Interviewer: How does an antibody grip a mostly helical surface where phenylalanines lie among charged and polar side chains? It has to cover the greasy rings without stranding the charges beside them. That is the problem on sulfurtransferase TusE from Yersinia pestis.

The target sequence is: MLEFEGRIIDTDAQGYLKNSTDWSEALAPVLAEQEGITLTEPHWEVVRFVRAFYQEFNTSPAIRMLVKAMAQKYGEEKGNSRYLYRLFPKGPAKQATKIAGLPKPVKCI

The starting antibody Fv is: VH: EVQLVQSGAEVKKPGESLKISCKGSGYTFAWFTIAWVRQMPGKGLEWMGMILPEFSVIRYSPSFQGQVTISADKSITTAYLQWSSLKASDTAMYYCARTDWLSIKTLDYWGQGTLVTVSS VL: DIVMTQTPLSSPVTLGQPASISCRSSQSLDGFKGNTSLSWLQQRPGQPPRLLIYKVSMRFSGVPDRFSGSGAGTDFTLKISRVEAEDVGVYYCMQSLQGPATFGGGTKVEIK

Computed backbone of the complex, before any changes:
């Protein structure tokens, strides 16, 4: 359970939204703070990618997919595990998916 | 120039296997999805499923789940649609089509089609 | 699955006159804070489909400006301002908001 703008937002024990339609761009920073993260534009780049990926494939991207996608779109400086773990220290795929308001990611192949 | 070139027409008997191909060129093949679309004789279009070749991420329409296999080979920029055992009801035109899933999110370029005829 | 319903089934048109094709979805195609995932395809006789319009009203590359799309929610329209002989074929609407993607039943445009 999470309070946001006078509403109670339903979450599971791990902090994932139970209803993906409760998500908003205004809610994302609140979800990030529960993960110990202050959202910046670099975080948003990853979060927006994860949401687009889920909308297309109905699954969340694994870390290997995130690395490759970031490398292709933003170059090797942002397309590597060290950069992504700096943004999301507890796991880029897990944390970006949670902040994006999406179901728990499938483990890396 | 973006092109999708499909393998030639097939005439098969019930129970036979078949694998048809769709070769993409003129773009970064692995980063666009390839969808397969069926058009039964005199009928409309049916989305069967798709693959994102970079990671072999595959989705099927519920109507086609378990009926066909979708795959791709990035090294030759080719996607495949495969049946293990054809039925007469599989007689149709099969198209591949590409999606830029990050921008347009629809089927922007289409192959020429592969006619599959399954008869006794 | 989202059901897409097109009308009319057939649209015979005099050359140079307008044509209008309607598409209705069984649920709203407005995405969350987002773009409406509605497209229009053309299939000329003996040819594969080709993309005309995406995101309701955006013309795809190389599509003449006589083609226009409009609509919102569940009701969408494709218009051809002046039908030419090359416009003969079957037109399909398509949604890509929710998998599986689904198509309307098609509208045949033909010259009287």
């Amino acid at each position: 359970m999470l309070e946001f703008e006078g509403r109670i937002i339903d979450t599971d024990a791990q902090g994932y939204l139970k209803n993906s339609t409760d998500w908003s761009e205004a809610l994302a920073p609140v979800l990030a703070e529960q993960e110990g993260i202050t959202l910046t534009e670099p975080h948003w780049e990853v979060v927006r990618f994860v949401r687009a990926f889920y909308q297309e494939f109905n699954t969340s991207p694994a870390i290997r997919m995130l690395v490759k996608a970031m490398a292709q779109k933003y170059g090797e400086e942002k397309g590597n595990s060290r950069y992504l773990y700096r943004l999301f220290p507890k796991g880029p795929a897990k944390q970006a998916t949670k902040i994006a308001g999406l179901p728990k990611p499938v483990k890396c192949i | 120039e973006v092109q999708l070139v499909q393998s030639g027409a097939e005439v098969k008997k019930p129970g036979e296997s078949l694998k048809i191909s769709c070769k993409g060129s003129g773009y970064t093949f692995a980063w666009f999805t390839i969808a397969w679309v069926r058009q039964m004789p005199g009928k409309g279009l049916e989305w069967m499923g798709m693959i994102l070749p970079e990671f072999s991420v595959i989705r099927y329409s519920p109507s086609f789940q378990g009926q066909v296999t979708i795959s791709a080979d990035k090294s030759i920029t080719t996607a495949y649609l495969q049946w293990s055992s054809l039925k007469a009801s599989d007689t149709a035109m099969y198209y591949c089509a590409r999606t830029d899933w990050l921008s347009i999110k629809t089927l922007d370029y289409w192959g020429q089609g592969t006619l599959v005829t399954v008869s006794s | 699955d989202i059901v897409m319903t097109q009308t009319p089934l057939s649209s015979p048109v005099t050359l140079g006159q307008p044509a209008s094709i309607s598409c209705r979805s069984s649920q709203s195609l407005d995405g969350f804070k987002g773009n409406t995932s509605l497209s229009w395809l053309q299939q000329r006789p003996g040819q594969p489909p080709r993309l005309l319009i995406y995101k309701v009203s955006m013309r795809f590359s190389g599509v003449p400006d006589r083609f226009s799309g409009s609509g919102a929610g569940t009701d969408f329209t494709l218009k051809i301002s002046r039908v030419e002989a090359e416009d003969v074929g079957v037109y399909y609407c398509m949604q890509s908001l929710q998998g599986p993607a689904t198509f309307g039943g098609g509208t045949k445009v033909e010259i009287k």

Designer: Every structure and every change in binding described here is computed, and none is measured. Numbering runs sequentially along each chain, with VH and VL marking the binder. At the start, VH Thr33, Met50, Leu52, Val57 and Arg59 surround target Phe57, while VH Trp101 lies across target Phe49, Phe53 and Phe57.

Interviewer: What would you expect from VH p.Glu54Gln?

Designer: Expect roughly unchanged binding. This CDR-H2 residue only grazes target Lys68, whether acid or amide. Contacts appear elsewhere, including a backbone hydrogen bond between VH Leu102 and target Lys73, but bring no clear benefit. The start remains the running best.

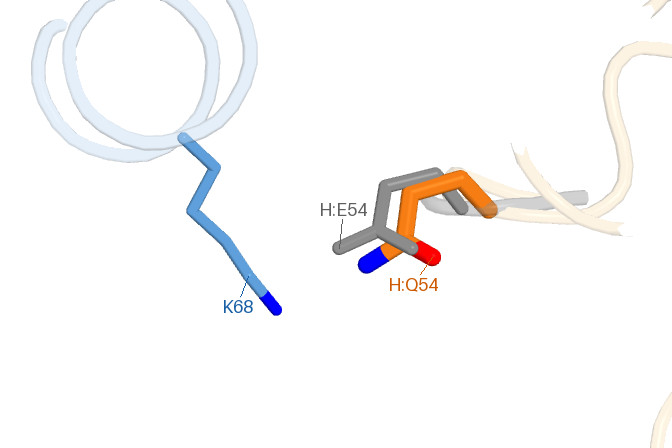
VH p.Glu54Gln beside target Lys68, with the old side chain gray, the new one orange and target residues blue. These views use one predicted model apiece and draw its polar contacts as dashes; only those that persist from model to model count as bonds in the text.

Interviewer: Does VH p.Trp31Asp/p.Val57Ile make a weaker binder?

Designer: Yes, it is predicted to be weaker, and the pair is dropped. VH Trp31, in CDR-H1, rests against target Lys68, Ala69 and Gln72 and hydrogen-bonds to the last, while VH Val57, in CDR-H2, meets target Phe57. The variant cannot be placed reliably. Trading a broad ring for a small acid may cost packing, but this trial does not separate the replacements.

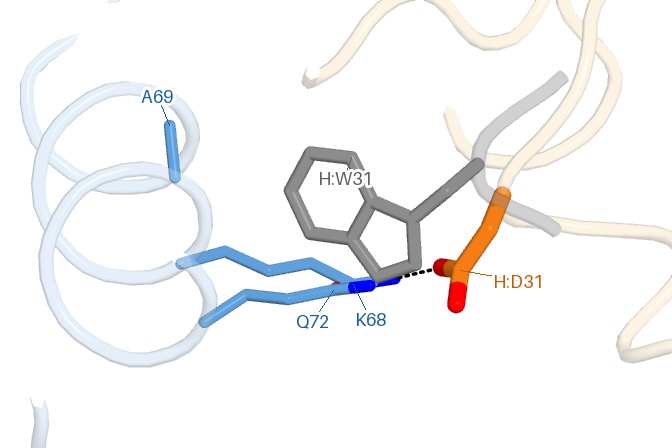
VH p.Trp31Asp with target Lys68, Ala69 and Gln72.

Interviewer: Classify VH p.Glu54Trp/VL p.Phe32Tyr as affinity-enhancing, affinity-reducing or neutral.

Designer: Affinity-reducing, by prediction, so neither stays. Beforehand, VH Glu54 skims target Lys68, and VL Phe32, in CDR-L1, leans on target Trp23. One replacement adds bulk and the other a hydroxyl, but the resulting arrangement is too uncertain to show which matters.

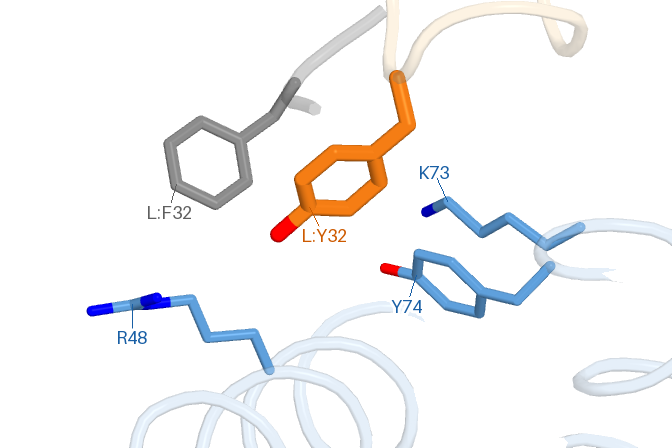
VL p.Phe32Tyr with target Arg48, Lys73 and Tyr74, the old binder overlaid on the new pose.

Interviewer: Does VL p.Gln98Asn hold the target more firmly than the running best does?

Designer: Yes, more firmly in the model. The glutamine in CDR-L3 has no lasting target contact, whereas asparagine, one methylene shorter, just reaches target Gln55. The shorter amide may fit this polar edge better, though so faint a contact hardly explains the gain. VL Asn98 carries forward.

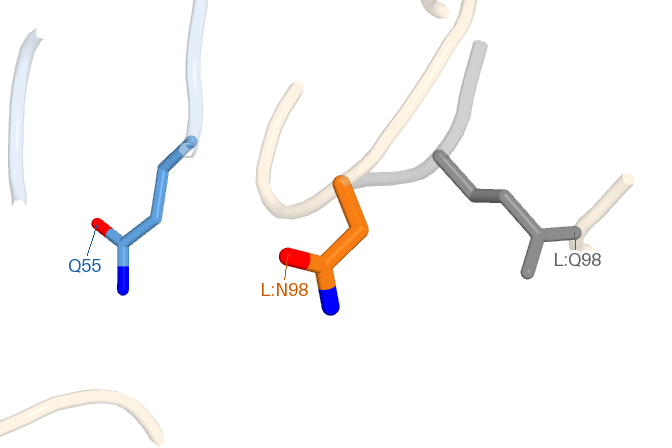
VL p.Gln98Asn with target Gln55.

Interviewer: Would swapping the running best for VL p.Lys33Glu be an improvement?

Designer: No, the predicted change is lateral. This CDR-L1 lysine forms a salt bridge with target Glu25, and the glutamate forms one with target Arg51 instead. With a partner available for either charge, the reversal plausibly trades like for like. The running best stands.

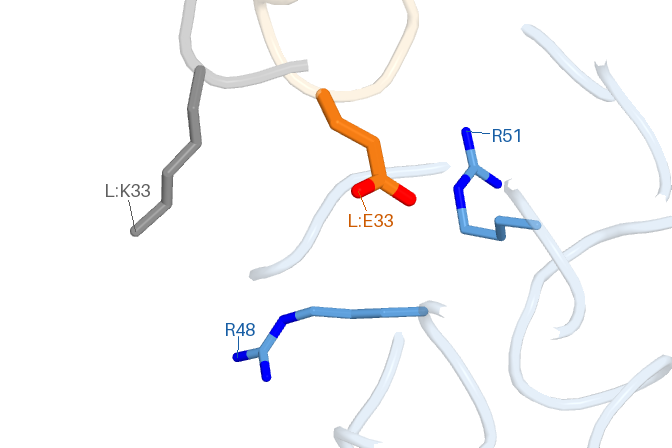
VL p.Lys33Glu with target Arg48 and Arg51, the old binder overlaid on the new pose.

Interviewer: Does VH p.Lys105Arg/VL p.Lys33Glu lose affinity?

Designer: No, computed affinity is preserved. In CDR-H3, VH Lys105 only brushes target Gln55 and Glu56, while arginine presses against the first and forms a salt bridge with the second. VL residue 33, however, gives up its bridge to target Glu25 for a glancing contact with Arg48. Gains and losses may cancel, and the pair is not adopted.

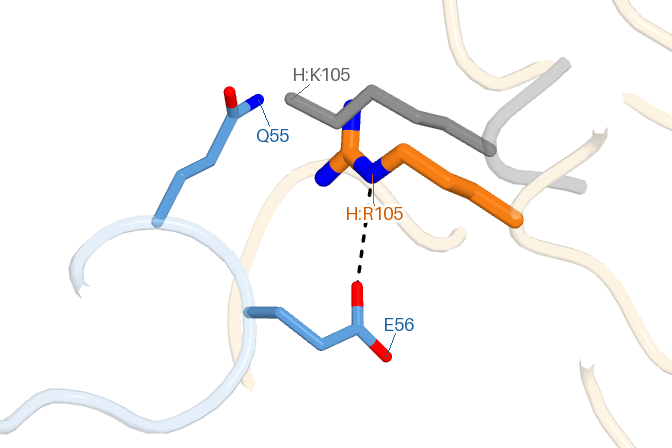
VH p.Lys105Arg with target Gln55 and Glu56.

Interviewer: What should we expect from VH p.Val57Ile/VL p.Lys33Glu?

Designer: Expect stronger binding, probably. With an extra carbon, VH Ile57 reaches target Phe53 as well as Phe57. VL Glu33 again loses the bridge to target Glu25 and grazes Arg48. Since that replacement alone is neutral on the same background, fuller packing by isoleucine against the aromatic patch is the likelier cause. Both carry forward.

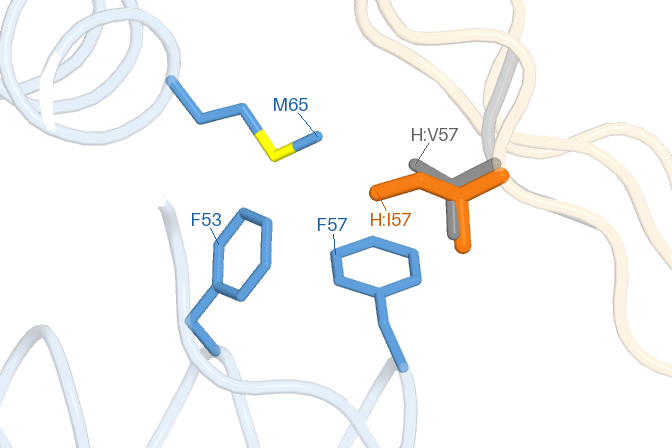
VH p.Val57Ile with target Phe53, Phe57 and Met65.

Interviewer: Is VH p.Trp101His/VL p.Phe32Trp a weaker binder?

Designer: Yes, far weaker by prediction, and it is set aside. VH Trp101, in CDR-H3, spans target Phe49, Phe53, Glu56 and Phe57, and VL Phe32 now lies against target Arg51. No dependable binding geometry emerges for the variant. Histidine is probably too small and polar to cover those rings, although the bulkier VL residue could contribute.

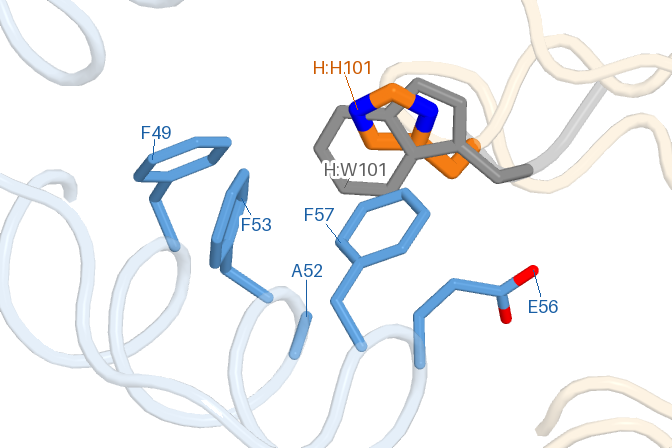
VH p.Trp101His with target Phe49, Ala52, Phe53, Glu56 and Phe57.

Interviewer: How would you classify VH p.Trp31Met/VL p.Glu33Gln?

Designer: Neutral for predicted affinity. VH Met31 loses the hydrogen bond to target Gln72 but still covers Lys68, Ala69 and Gln72, suggesting that a flexible nonpolar chain can stand in for the ring. VL Gln33 hydrogen-bonds to target Glu25, which may offset a loss. Neither is kept.

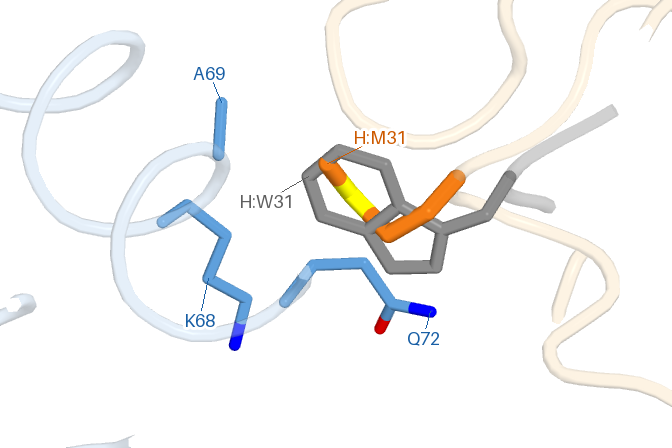
VH p.Trp31Met with target Lys68, Ala69 and Gln72.

Interviewer: Is the target bound more firmly with VH p.Trp31Val/p.Thr33Asn?

Designer: No, less firmly, as modelled. VH Val31 keeps contact with target Gln72 but loses the hydrogen bond and no longer reaches Lys68 or Ala69. Nearby in CDR-H1, VH Asn33 stays against target Phe57 and adds a hydrogen bond to Glu56. Valine may be too short, or the amide may suit its aromatic neighbour poorly. Both are dropped.

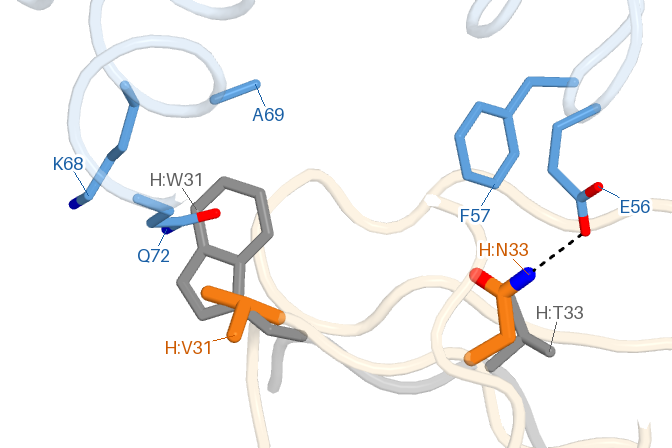
VH p.Trp31Val/p.Thr33Asn with target Glu56, Phe57, Lys68, Ala69 and Gln72.

Interviewer: Would moving to VH p.Leu52Ile/VL p.Phe32Tyr improve on the running best?

Designer: No, it is a predicted setback. VH Ile52, in CDR-H2, still meets target Phe57, while VL residue 32 moves from target Arg51 to Arg48 and Ala52. The binder shifts, separating VH Thr33 from target Phe57 and VH Trp101 from target Glu56. Either the altered branching or the hydroxyl might unsettle the central fit, and neither stays.

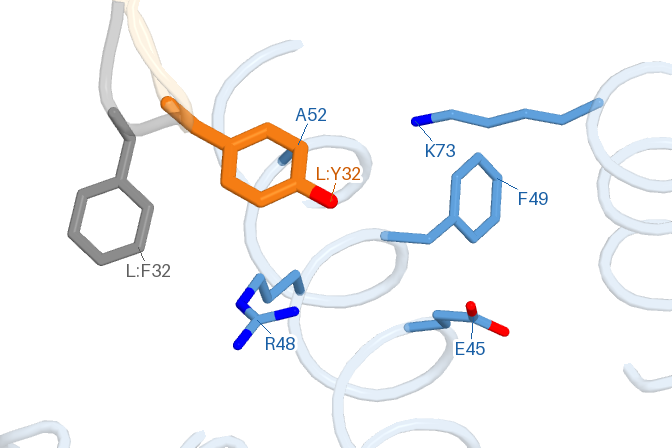
VL p.Phe32Tyr with target Glu45, Arg48, Phe49, Ala52 and Lys73, the old binder overlaid on the new pose.

Interviewer: Does VL p.Gly31Asp cost affinity?

Designer: No, it gains predicted affinity and is kept. The glycine in CDR-L1 has no persistent partner, while aspartate lightly meets target Gln55, and VH Leu102 picks up target Gln72. A carboxylate suits a neighbouring amide, and replacing glycine may steady the loop, but the light contact leaves the cause uncertain.

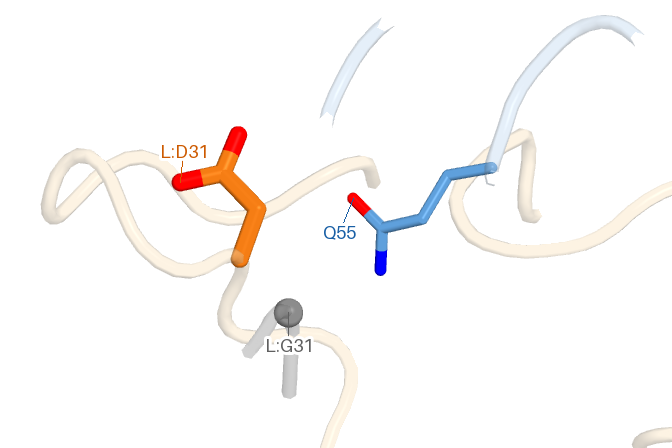
VL p.Gly31Asp with target Gln55.

Interviewer: What would you expect if VH p.Trp31Arg/p.Lys105Arg were applied?

Designer: Expect slightly stronger binding. Of tryptophan's partners, VH Arg31 retains only target Gln72, without the hydrogen bond, but VH Glu54 now bonds to that glutamine and settles against target Lys68. VH residue 105 extends its light contact from target Ala52 to Gln55 and Glu56. These polar contacts may repay the lost ring, though neither arginine can be credited alone. Both carry forward.

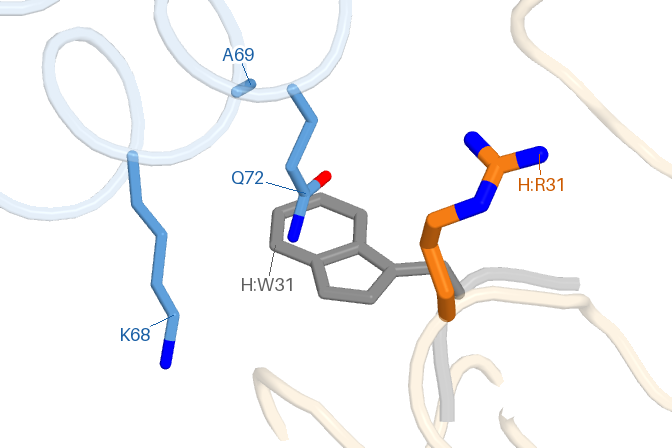
VH p.Trp31Arg with target Lys68, Ala69 and Gln72.

Interviewer: Does VH p.Glu54Asn weaken the binder?

Designer: Yes, the prediction is weaker binding. VH Glu54 by now has a salt bridge to target Lys68 and a hydrogen bond to Gln72. The shorter, uncharged asparagine manages only a hydrogen bond to that lysine. Given glutamine's neutral result on the starting design, reach may matter, or charge may count only once the bridge forms. Glutamate stays.

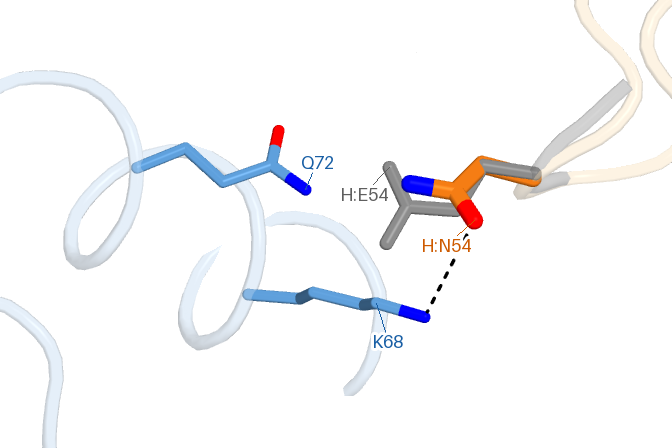
VH p.Glu54Asn with target Lys68 and Gln72.

Interviewer: Classify VH p.Ser103Tyr/VL p.Asp30Val/VL p.Ser37Tyr/VL p.Pro100Leu.

Designer: Affinity-enhancing, as computed. None of the old residues engages the target consistently. VH Tyr103, in CDR-H3, now lies against target Lys73, and VL Tyr37, in CDR-L1, skims target Gln55. VL Val30 in CDR-L1 and Leu100 in CDR-L3 still lack stable partners, and VH Glu54 loses its bond to target Gln72. A ring against lysine's long chain is a plausible benefit, but no replacement is isolated. All four are kept.

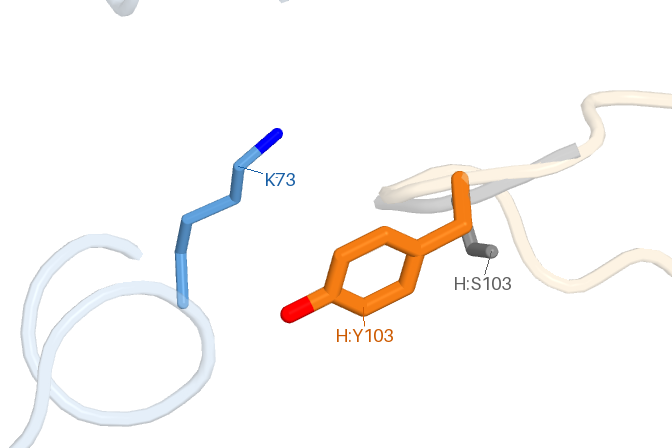
VH p.Ser103Tyr with target Lys73.

Interviewer: Would VH p.Thr33Val/p.Met50Ile/p.Arg59Leu/p.Trp101Val be an improvement?

Designer: No, it is a large predicted setback, and the running best stands. All four original residues touch target Phe57. VH Arg59, in CDR-H2 with Met50, also hydrogen-bonds to the backbone of target Glu56, and VH Trp101 reaches target Phe49, Phe53 and Ala69. The variant has no trustworthy placement. Its side chains are all hydrophobic, which suggests that greasiness cannot replace shape and reach, though the blame cannot be divided.

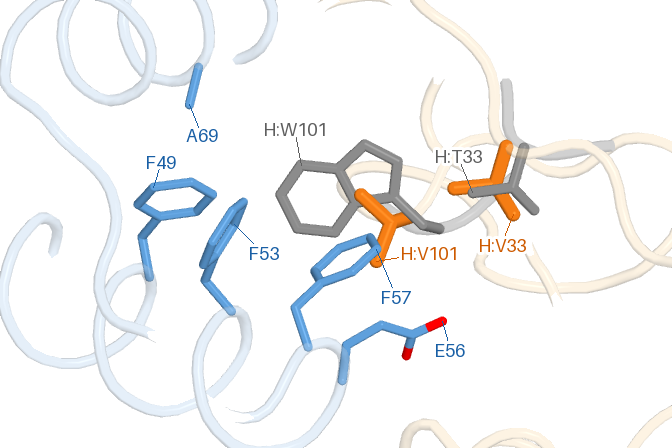
VH p.Trp101Val/p.Thr33Val with target Phe49, Phe53, Glu56, Phe57 and Ala69.

Interviewer: Which design is best overall?

Designer: The one carrying VH Arg31, Ile57, Tyr103 and Arg105 with VL Val30, Asp31, Glu33, Tyr37, Asn98 and Leu100. It is predicted to bind far better than the start, and its interface is modelled with confidence.

Its sequence is: VH: EVQLVQSGAEVKKPGESLKISCKGSGYTFARFTIAWVRQMPGKGLEWMGMILPEFSIIRYSPSFQGQVTISADKSITTAYLQWSSLKASDTAMYYCARTDWLYIRTLDYWGQGTLVTVSS VL: DIVMTQTPLSSPVTLGQPASISCRSSQSLVDFEGNTYLSWLQQRPGQPPRLLIYKVSMRFSGVPDRFSGSGAGTDFTLKISRVEAEDVGVYYCMQSLNGLATFGGGTKVEIK

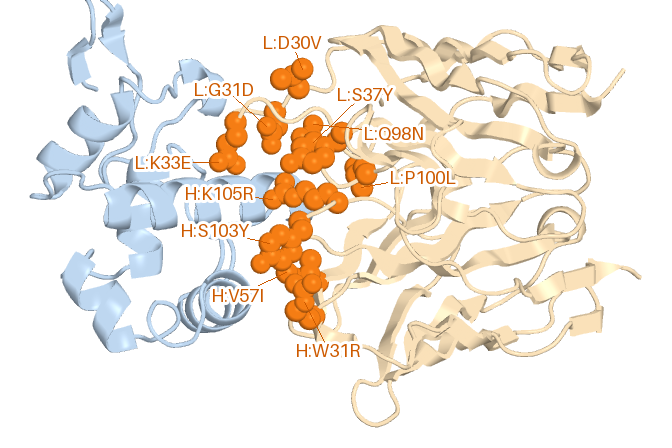
The whole final complex, with the target pale blue, the binder pale orange and side chains that differ from the start as orange spheres.

Interviewer: What does this target want from a binder?

Designer: The predictions favor a large aromatic, VH Trp101, across target Phe49, Phe53 and Phe57, with VH Thr33, Met50, Leu52 and Arg59 enclosing the last of those rings. Isoleucine at VH 57 appears to extend this nonpolar cover, alongside VH Phe55.

Around that core, they favor a long acid at VH 54 for target Lys68, and a design with VH Leu102 and Tyr103 against target Lys73. Short polar residues do well near target Gln55: VL Asn98, and VL Asp31, which hydrogen-bonds to it in the final model. VL 33 accepts either charge, and VH 31 accommodates tryptophan, methionine or arginine in the combinations tried.

They argue against asparagine at VH 54. On the less certain evidence of combined replacements, they also argue against shrinking VH Trp101, putting short side chains at VH 31, enlarging VL Phe32, or reshaping VH 33, 50, 52 and 59 around target Phe57.